# Designing a minibinder for small myristoylated protein-1

The target is small myristoylated protein-1 from Trypanosoma, or possibly one domain of it.

Target sequence: MGCGYSVYSEKDDVIFKHTKAPAPGIRKVVKMFKKENGLLFRLELQGGEWAFYNDTDEYEFHVRYVFNGDSDIDALDDATLSEMDDGTVVVELIVYPRETAMFVKGDITGAQGRVEAQPVSERYKREKIKRKVLAKGG

Starting binder, 91 residues: VEEKIEEIRKWAREQAKEVKGITEEERKELLKELESSTIKAFKKALKAKTKEEKEKILAENADNLQSYFNPKTATIGAFDAYWYLSKLLEQ

Predicted structure:
Amino acid sequence: MGCGYSVYSEKDDVIFKHTKAPAPGIRKVVKMFKKENGLLFRLELQGGEWAFYNDTDEYEFHVRYVFNGDSDIDALDDATLSEMDDGTVVVELIVYPRETAMFVKGDITGAQGRVEAQPVSERYKREKIKRKVLAKGG
Amino acid sequence: VEEKIEEIRKWAREQAKEVKGITEEERKELLKELESSTIKAFKKALKAKTKEEKEKILAENADNLQSYFNPKTATIGAFDAYWYLSKLLEQ
């Protein structure tokens, strides 16, 4: 199988620190940070979907991908899509700790991504507290 | 072909020079990877039979180069490797 990505099960090629399986239906895993044992992982799922899994407690990852104009894609969930003047499509997402966030779906032909790691924001801390209260109290 | 390979080496030197927050040893390692990965992708892309295959090769090279960044050094994936190779292949 080895074609330029991990060739075996997730256990043989990719070890996640905080989960055994960040999503069902993973076909390919791309490490976004080779020197840090991954930290952020791009997951290529069944059905032509991409997601990101954040395997840290300390960073939120700001993901920005530029897709060529021939791509036929939709942004998923919280990802935001913008169309540029030259026809290229930009999709952005913030991926919070321990989160698998859905990103795009479609016919992806060519793309270049950039990722920036930032310490978790005060907005995230407040939203985390709010979610905890809702789960406990109902 | 050899002329374009030398252009890739030049591009790689310029890209590695602009990366901040790394040691000179790390910069030499980055340069070596920029050159080897991008030259390999260029040669594979020349043999690609469809536009889709070519674009996938270029995107995979960009992914590989992105994976060398370390969030603690404040470097980001600023390489325009996909677009650079796309333009180089059109010549």
């Amino acid at each position: 199988m080895g074609c330029g990505y991990s060739v075996y099960s997730e256990k043989d090629d990719v070890i996640f620190k905080h989960t055994k399986a960040p999503a069902p239906g993973i076909r390919k895993v791309v490490k976004m940070f080779k020197k840090e044992n991954g930290l952020l992982f791009r997951l290529e799922l069944q059905g032509g979907e991409w997601a990101f899994y954040n395997d840290t407690d300390e960073y939120e990852f700001h993901v920005r991908y530029v897709f060529n104009g021939d791509s036929d894609i939709d942004a998923l969930d919280d990802a935001t899509l913008s169309e540029m003047d030259d026809g290229t499509v930009v999709v952005e997402l913030i991926v919070y700790p321990r989160e698998t966030a859905m990103f795009v779906k479609g016919d992806i032909t060519g793309a270049q991504g950039r990722v920036e790691a930032q310490p978790v924001s005060e907005r995230y801390k407040r939203e985390k507290i709010k979610r905890k209260v809702l789960a406990k109290g109902g | 072909v050899e002329e374009k390979i030398e252009e890739i080496r030049k591009w790689a030197r310029e890209q590695a020079k602009e990366v901040k927050g790394i040691t000179e040893e790390e910069r030499k390692e980055l340069l070596k990877e920029l050159e080897s990965s991008t030259i390999k992708a260029f040669k594979k892309a020349l043999k690609a039979k469809t536009k889709e295959e070519k674009e996938k090769i270029l995107a995979e090279n960009a992914d590989n180069l992105q994976s060398y960044f370390n969030p603690k050094t404040a470097t980001i994936g600023a390489f325009d490797a996909y677009w650079y190779l796309s333009k180089l292949l059109e010549q």

The site spans several strands and loops, including target residues 33–36, 66–70 and 110–116. The binder approaches mainly with helices 3 and 4 and the loop between them.

All structures and binding effects described here are predictions, not measurements. Each mutant is built on and compared with the template, the best design so far.

## 1. Ala59Thr

Ala59, on binder helix 3, only grazes target Ala111. The substitution is predicted to boost binding, and the mutant becomes the template. Threonine rests against Ala111 and hydrogen-bonds to its backbone, probably helping to anchor the helix. Binder Tyr82 and Trp83 also gain contacts with target Ala111 and Thr88, respectively.

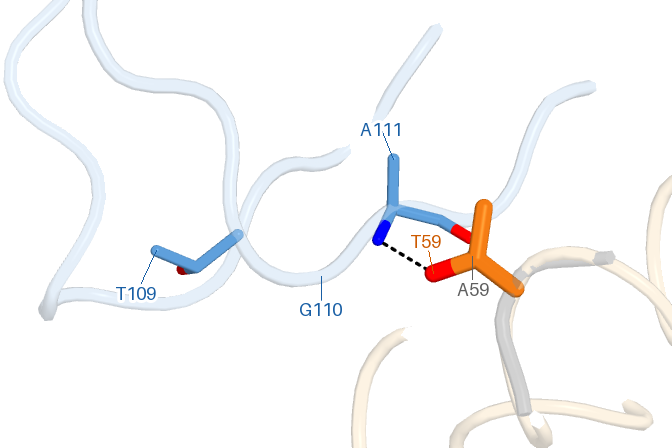
Ala59Thr near target Thr109, Gly110 and Ala111, with the old side chain gray, the new one orange and target residues blue. Only one of the repeated predictions is pictured each time, with dashes for its possible hydrogen bonds; the description keeps to bonds found in a majority of the models.

## 2. Glu55Lys + Thr59Glu + Gln66Val

All three lie on helix 3. Glu55 hydrogen-bonds to target Asn68, Thr59 to the Ala111 backbone, and Gln66 to the backbones of Met32 and Val115. The combination is predicted to destabilize the complex severely. No reliable binding arrangement emerges, and the blame cannot be apportioned from this mutant.

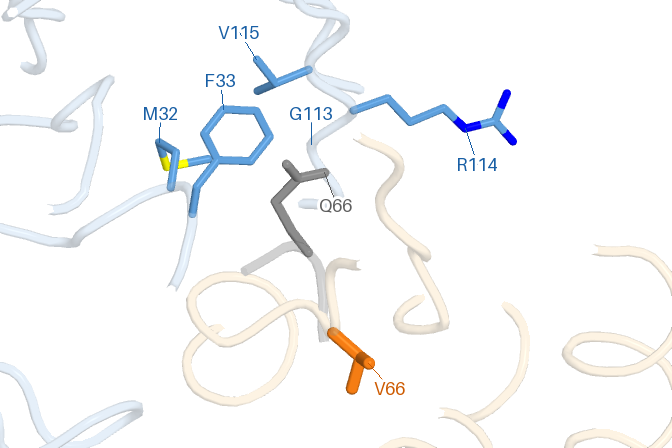
Gln66Val laid onto the template's pose, near target Met32, Arg114 and Val115.

## 3. Ala81Leu

Ala81, on helix 4, hydrogen-bonds through its backbone to target Gln112. Leucine here is predicted to diminish binding greatly, leaving the binder's placement uncertain. Its bulk may obstruct the close approach that this bond requires.

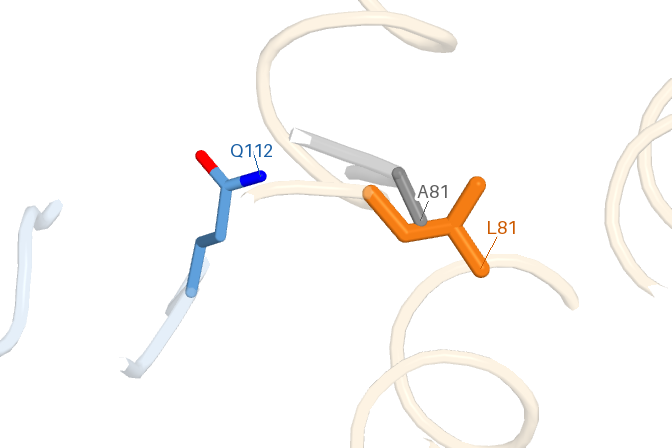
Ala81Leu beside target Gln112.

## 4. Thr59Glu + Asn64Ser

Thr59 holds target Ala111, while Asn64 only brushes Lys34. This pair is predicted to diminish binding. The binder adopts a different pose, with Glu59 forming a salt bridge to target Lys28 and a backbone hydrogen bond to Lys34, and Ser64 finding no lasting partner. The new bonds apparently fail to repay the loss of the original fit.

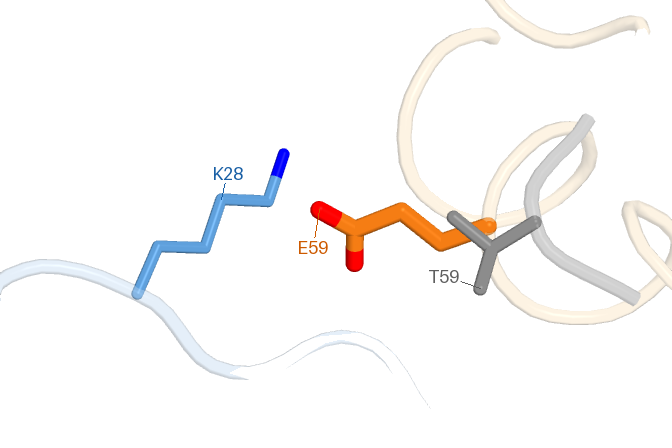
Thr59Glu near target Lys28, with the old binder laid onto the new pose.

## 5. Gln66Tyr + Ser67Asp

Gln66 links target Met32 and Val115, while Ser67 lies against Phe33 and pairs backbone to backbone with Lys34. The mutant is predicted to destabilize the complex. Tyr66 contacts target Met32 and hydrogen-bonds to Tyr65 and the Gly113 backbone. Asp67 touches Lys34 without the backbone pairing, and binder Thr59 and Tyr68 lose packing. These losses may outweigh the gains.

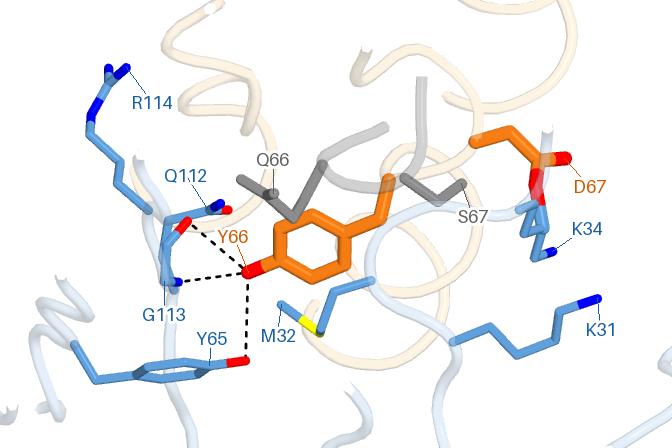
Gln66Tyr + Ser67Asp among target Met32, Lys34, Tyr65 and Gly113.

## 6. Lys51Gln + Ile76His + Ala81Gln

Lys51 forms a salt bridge with target Asp70, loop residue Ile76 skims Arg114 and Glu116, and Ala81 bonds to Gln112. Together the substitutions are predicted to diminish binding. The pose shifts, the salt bridge and the Gln112 bond disappear, and His76 makes only faint contacts. Either lost bond could contribute.

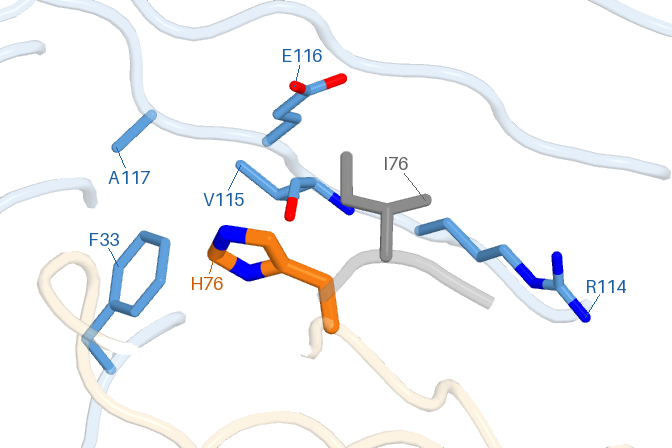
Ile76His near target Phe33, Arg114, Val115 and Glu116.

## 7. Tyr82Phe

Tyr82, on helix 4, lies across target Gly110, Ala111 and Gln112, hydrogen-bonding to Asn68 and, through its backbone, to Gln112. Removing its hydroxyl is predicted to destabilize the complex sharply, and no dependable pose remains. Since phenylalanine keeps the ring, the hydroxyl's bond to Asn68 is probably important.

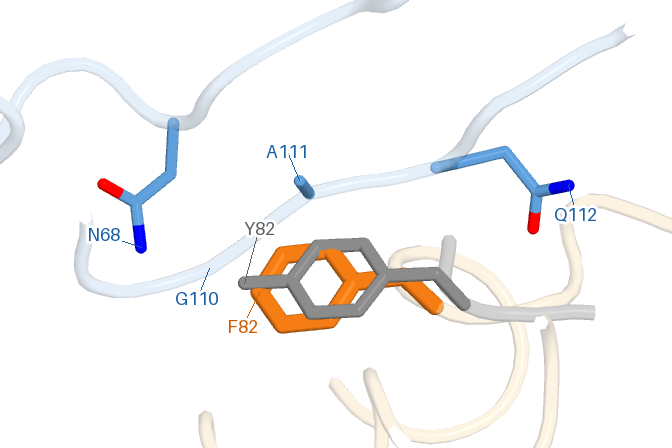
Tyr82Phe laid onto the template's pose, near target Asn68, Gly110, Ala111 and Gln112.

## 8. Glu55Thr + Trp83Gln

Glu55 bonds to target Asn68, and Trp83 covers target Val66, Phe67, Asn68, Thr88 and Gln112. Replacing both is predicted to diminish binding substantially. Thr55 touches target Thr109, and Gln83 makes just a backbone bond to Gln112. Losing the broad indole surface is a plausible cause, though Glu55's bond vanishes too.

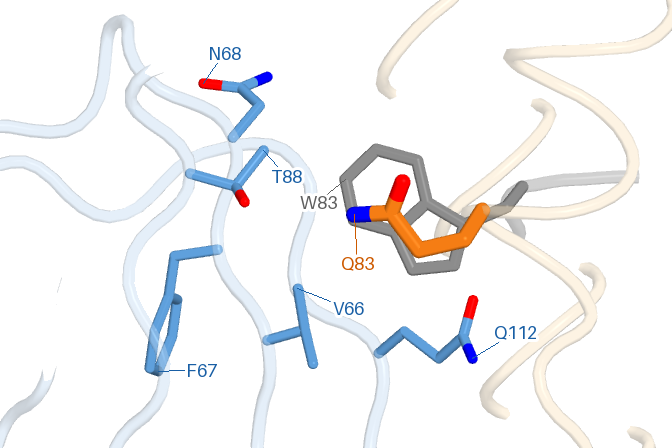
Trp83Gln facing target Val66, Phe67, Asn68, Thr88 and Gln112.

## 9. Gln66Ser + Phe69Glu

Gln66 spans target Met32 and Val115, whereas loop residue Phe69 hardly meets Phe33. These substitutions are predicted to destabilize the complex. Ser66 only grazes Met32, and Glu69 stays marginal. Serine may be too short to bridge the gap, although the added charge could also matter.

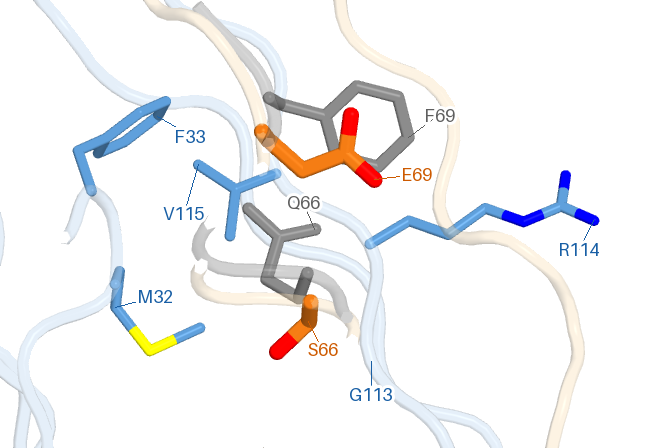
Gln66Ser + Phe69Glu near target Met32, Phe33 and Val115.

## 10. Gln66Val

Here Gln66, with its bonds to the target's Met32 and Val115 backbones, changes alone. Valine is predicted to diminish binding drastically, and the binder has no convincing placement. Short, branched and nonpolar, it likely cannot replace glutamine's reach or amide. This substitution could by itself account for mutant 2.

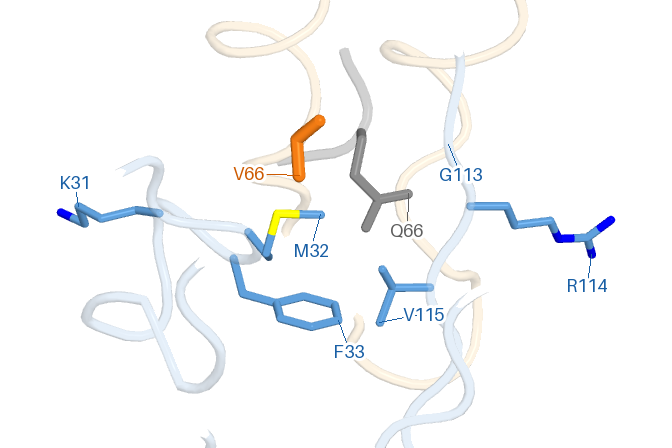
Gln66Val near target Met32, Phe33 and Val115.

## 11. Ile5Lys + Glu60Met

Ile5, on helix 1, has no persistent target contact, and Glu60, on helix 3, scarcely reaches target Lys28. The pair is predicted to stabilize the complex, and both substitutions enter the template. Met60 nestles against target Cys3, Tyr5 and Tyr8, while binder Asp63 gains a hydrogen bond to Tyr8. Lys5 stays out of contact, so methionine's fit against this hydrophobic patch is the likelier explanation, though it is not tested alone.

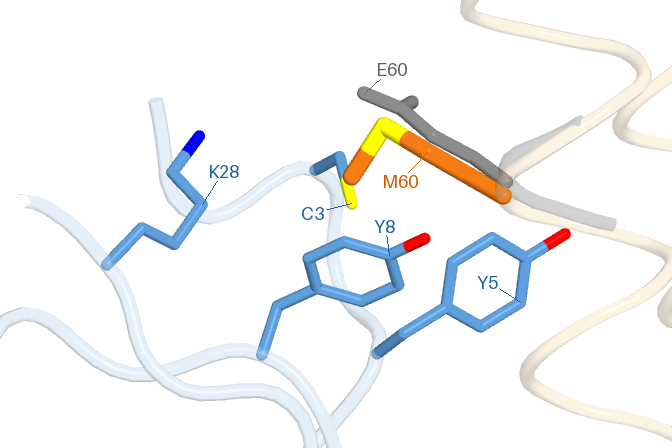
Glu60Met with target Cys3, Tyr5, Tyr8 and Lys28.

## 12. Thr59Ile + Ala78Ser

Thr59 bonds to the target's Ala111 backbone, and loop residue Ala78 lightly touches Arg114. This mutant is predicted to destabilize the complex markedly. Both new residues make only glancing contacts, the pose shifts, and Met60 leaves target Tyr5 and Tyr8. Isoleucine's lack of a hydroxyl may unseat the helix, but Ser78 cannot be excluded.

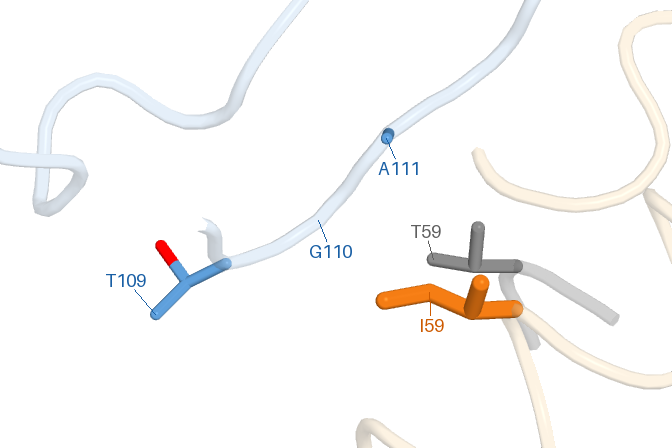
Thr59Ile beside target Thr109, Gly110 and Ala111.

## 13. Gln66Glu + Phe69Leu + Gly77Asp

In this template, Gln66 leans on target Arg114, while Phe69 and Gly77 just brush Phe33 and Arg114, respectively. The trio is predicted to diminish binding severely. Without a trustworthy pose, contacts cannot explain why.

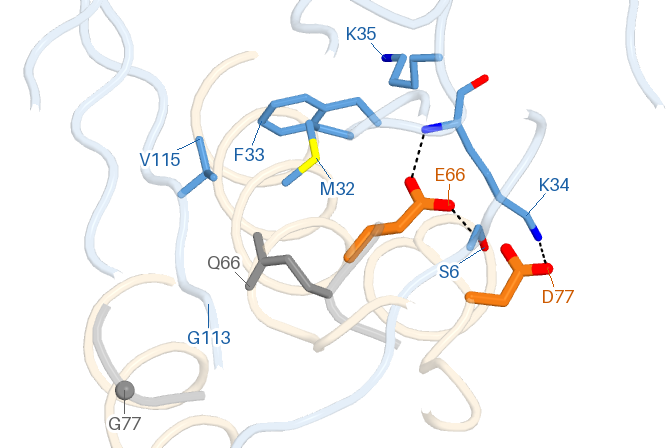
Gln66Glu + Gly77Asp with target Met32, Phe33, Lys34 and Val115.

## 14. Leu46Lys + Ile76Tyr + Ser86Lys

Leu46 on helix 2 and Ser86 on helix 4 have no regular target partners, and Ile76 only skims target Glu116. The combination is predicted to boost binding, and all three substitutions join the template. Tyr76 lies along target Arg114, Val115 and Glu116, whereas Lys86 grazes Asn68 and Lys46 remains unengaged. The ring's broad contact probably helps most, although the lysines may contribute.

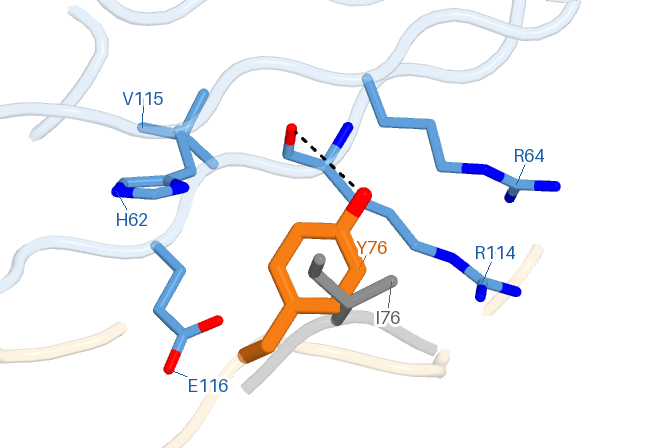
Ile76Tyr near target Arg114, Val115 and Glu116.

## 15. Asn64Ile + Gln66Gly

Asn64 now rests on target Tyr5, and Gln66 on Arg114. Changing both is predicted to destabilize the complex considerably. Ile64 touches target Tyr5 and Val7, but Gly66 hardly reaches Met32, and binder Ser67 and Tyr68 lose packing against target Phe33 and Lys34. Glycine may leave a gap and loosen the helix.

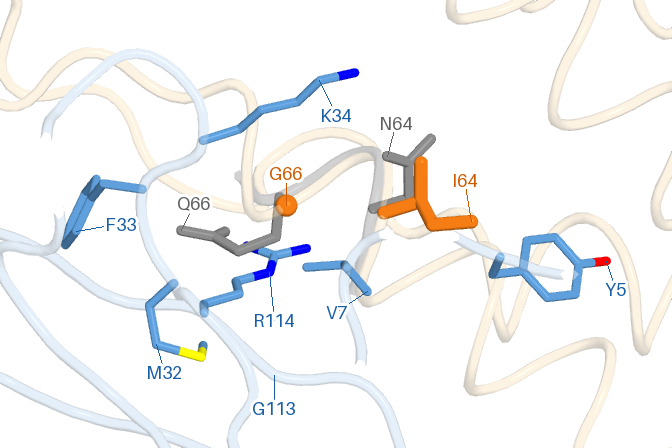
Asn64Ile + Gln66Gly near target Tyr5, Val7, Met32 and Arg114.

## 16. Gln66Glu

Gln66, lying against target Arg114, is exchanged for its charged counterpart. This is predicted to diminish binding greatly. Glu66 forms no salt bridge with Arg114 and only brushes Met32 and Gln112, while binder Ser37, Met60 and Asp63 lose interactions with target Tyr5 or Tyr8. With size nearly unchanged, the position seems to favor a neutral amide that can donate hydrogen bonds.

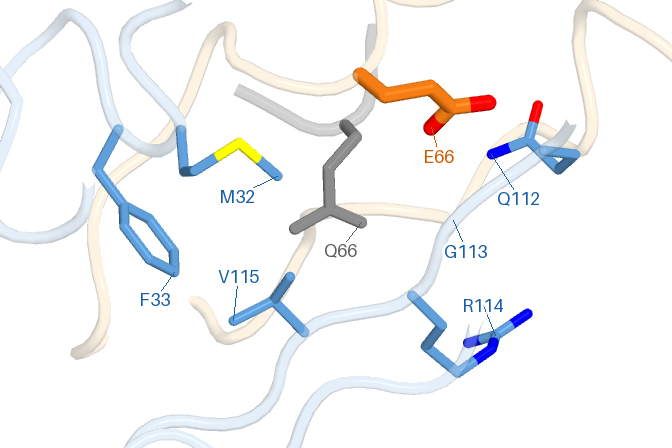
Gln66Glu near target Met32, Gln112 and Arg114.

## 17. Tyr82Leu

Tyr82 still bonds to target Asn68 and Gln112 and covers residues 110–112. Leucine is predicted to destabilize the complex severely, with no credible pose. Like phenylalanine, it lacks the hydroxyl, which suggests that hydrophobic bulk is insufficient here.

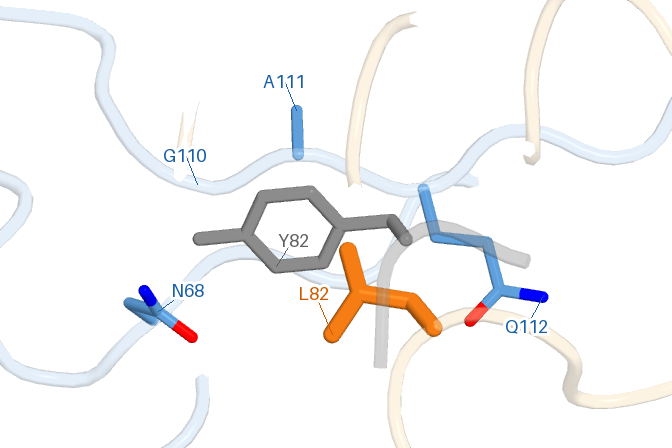
Tyr82Leu near target Asn68, Gly110, Ala111 and Gln112.

## What the target favors

The best design is mutant 14, carrying Ile5Lys + Leu46Lys + Ala59Thr + Glu60Met + Ile76Tyr + Ser86Lys. It is predicted to bind far better than the starting binder, with a confidently modelled interface.

Final sequence: VEEKKEEIRKWAREQAKEVKGITEEERKELLKELESSTIKAFKKAKKAKTKEEKEKILTMNADNLQSYFNPKTATYGAFDAYWYLKKLLEQ

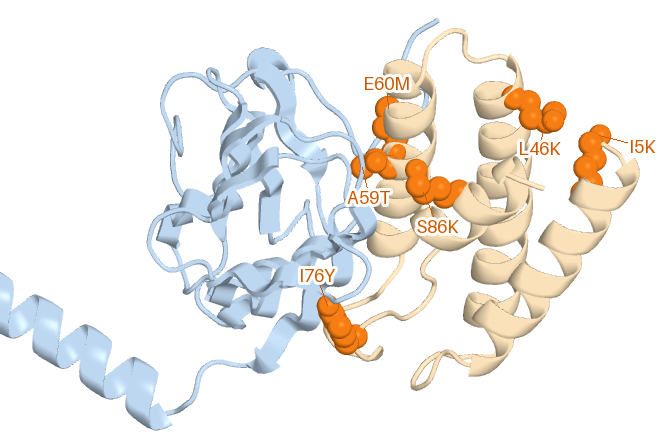
The final complex, with the target pale blue, the binder pale orange and side chains that differ from the start as orange spheres.

Single substitutions give the clearest guidance. The predictions favor binder Tyr82, whose ring and hydroxyl suit target residues 110–112 and Asn68; a small Ala81 beside Gln112; Thr59 for its bond to the Ala111 backbone; and a neutral Gln66 beside Arg114.

Combined substitutions suggest, less firmly, hydrophobic Met60 against target Cys3, Tyr5 and Tyr8, aromatic Tyr76 along residues 114–116, and broad Trp83 over residues 66–68 and Thr88. Supporting contacts include binder Ser67's backbone pairing with target Lys34, Glu55's bond to Asn68, and Lys51's salt bridge with Asp70.

The predictions argue against enlarging binder position 81, removing the hydroxyl at 59 or 82, and shortening Gln66 or making it acidic.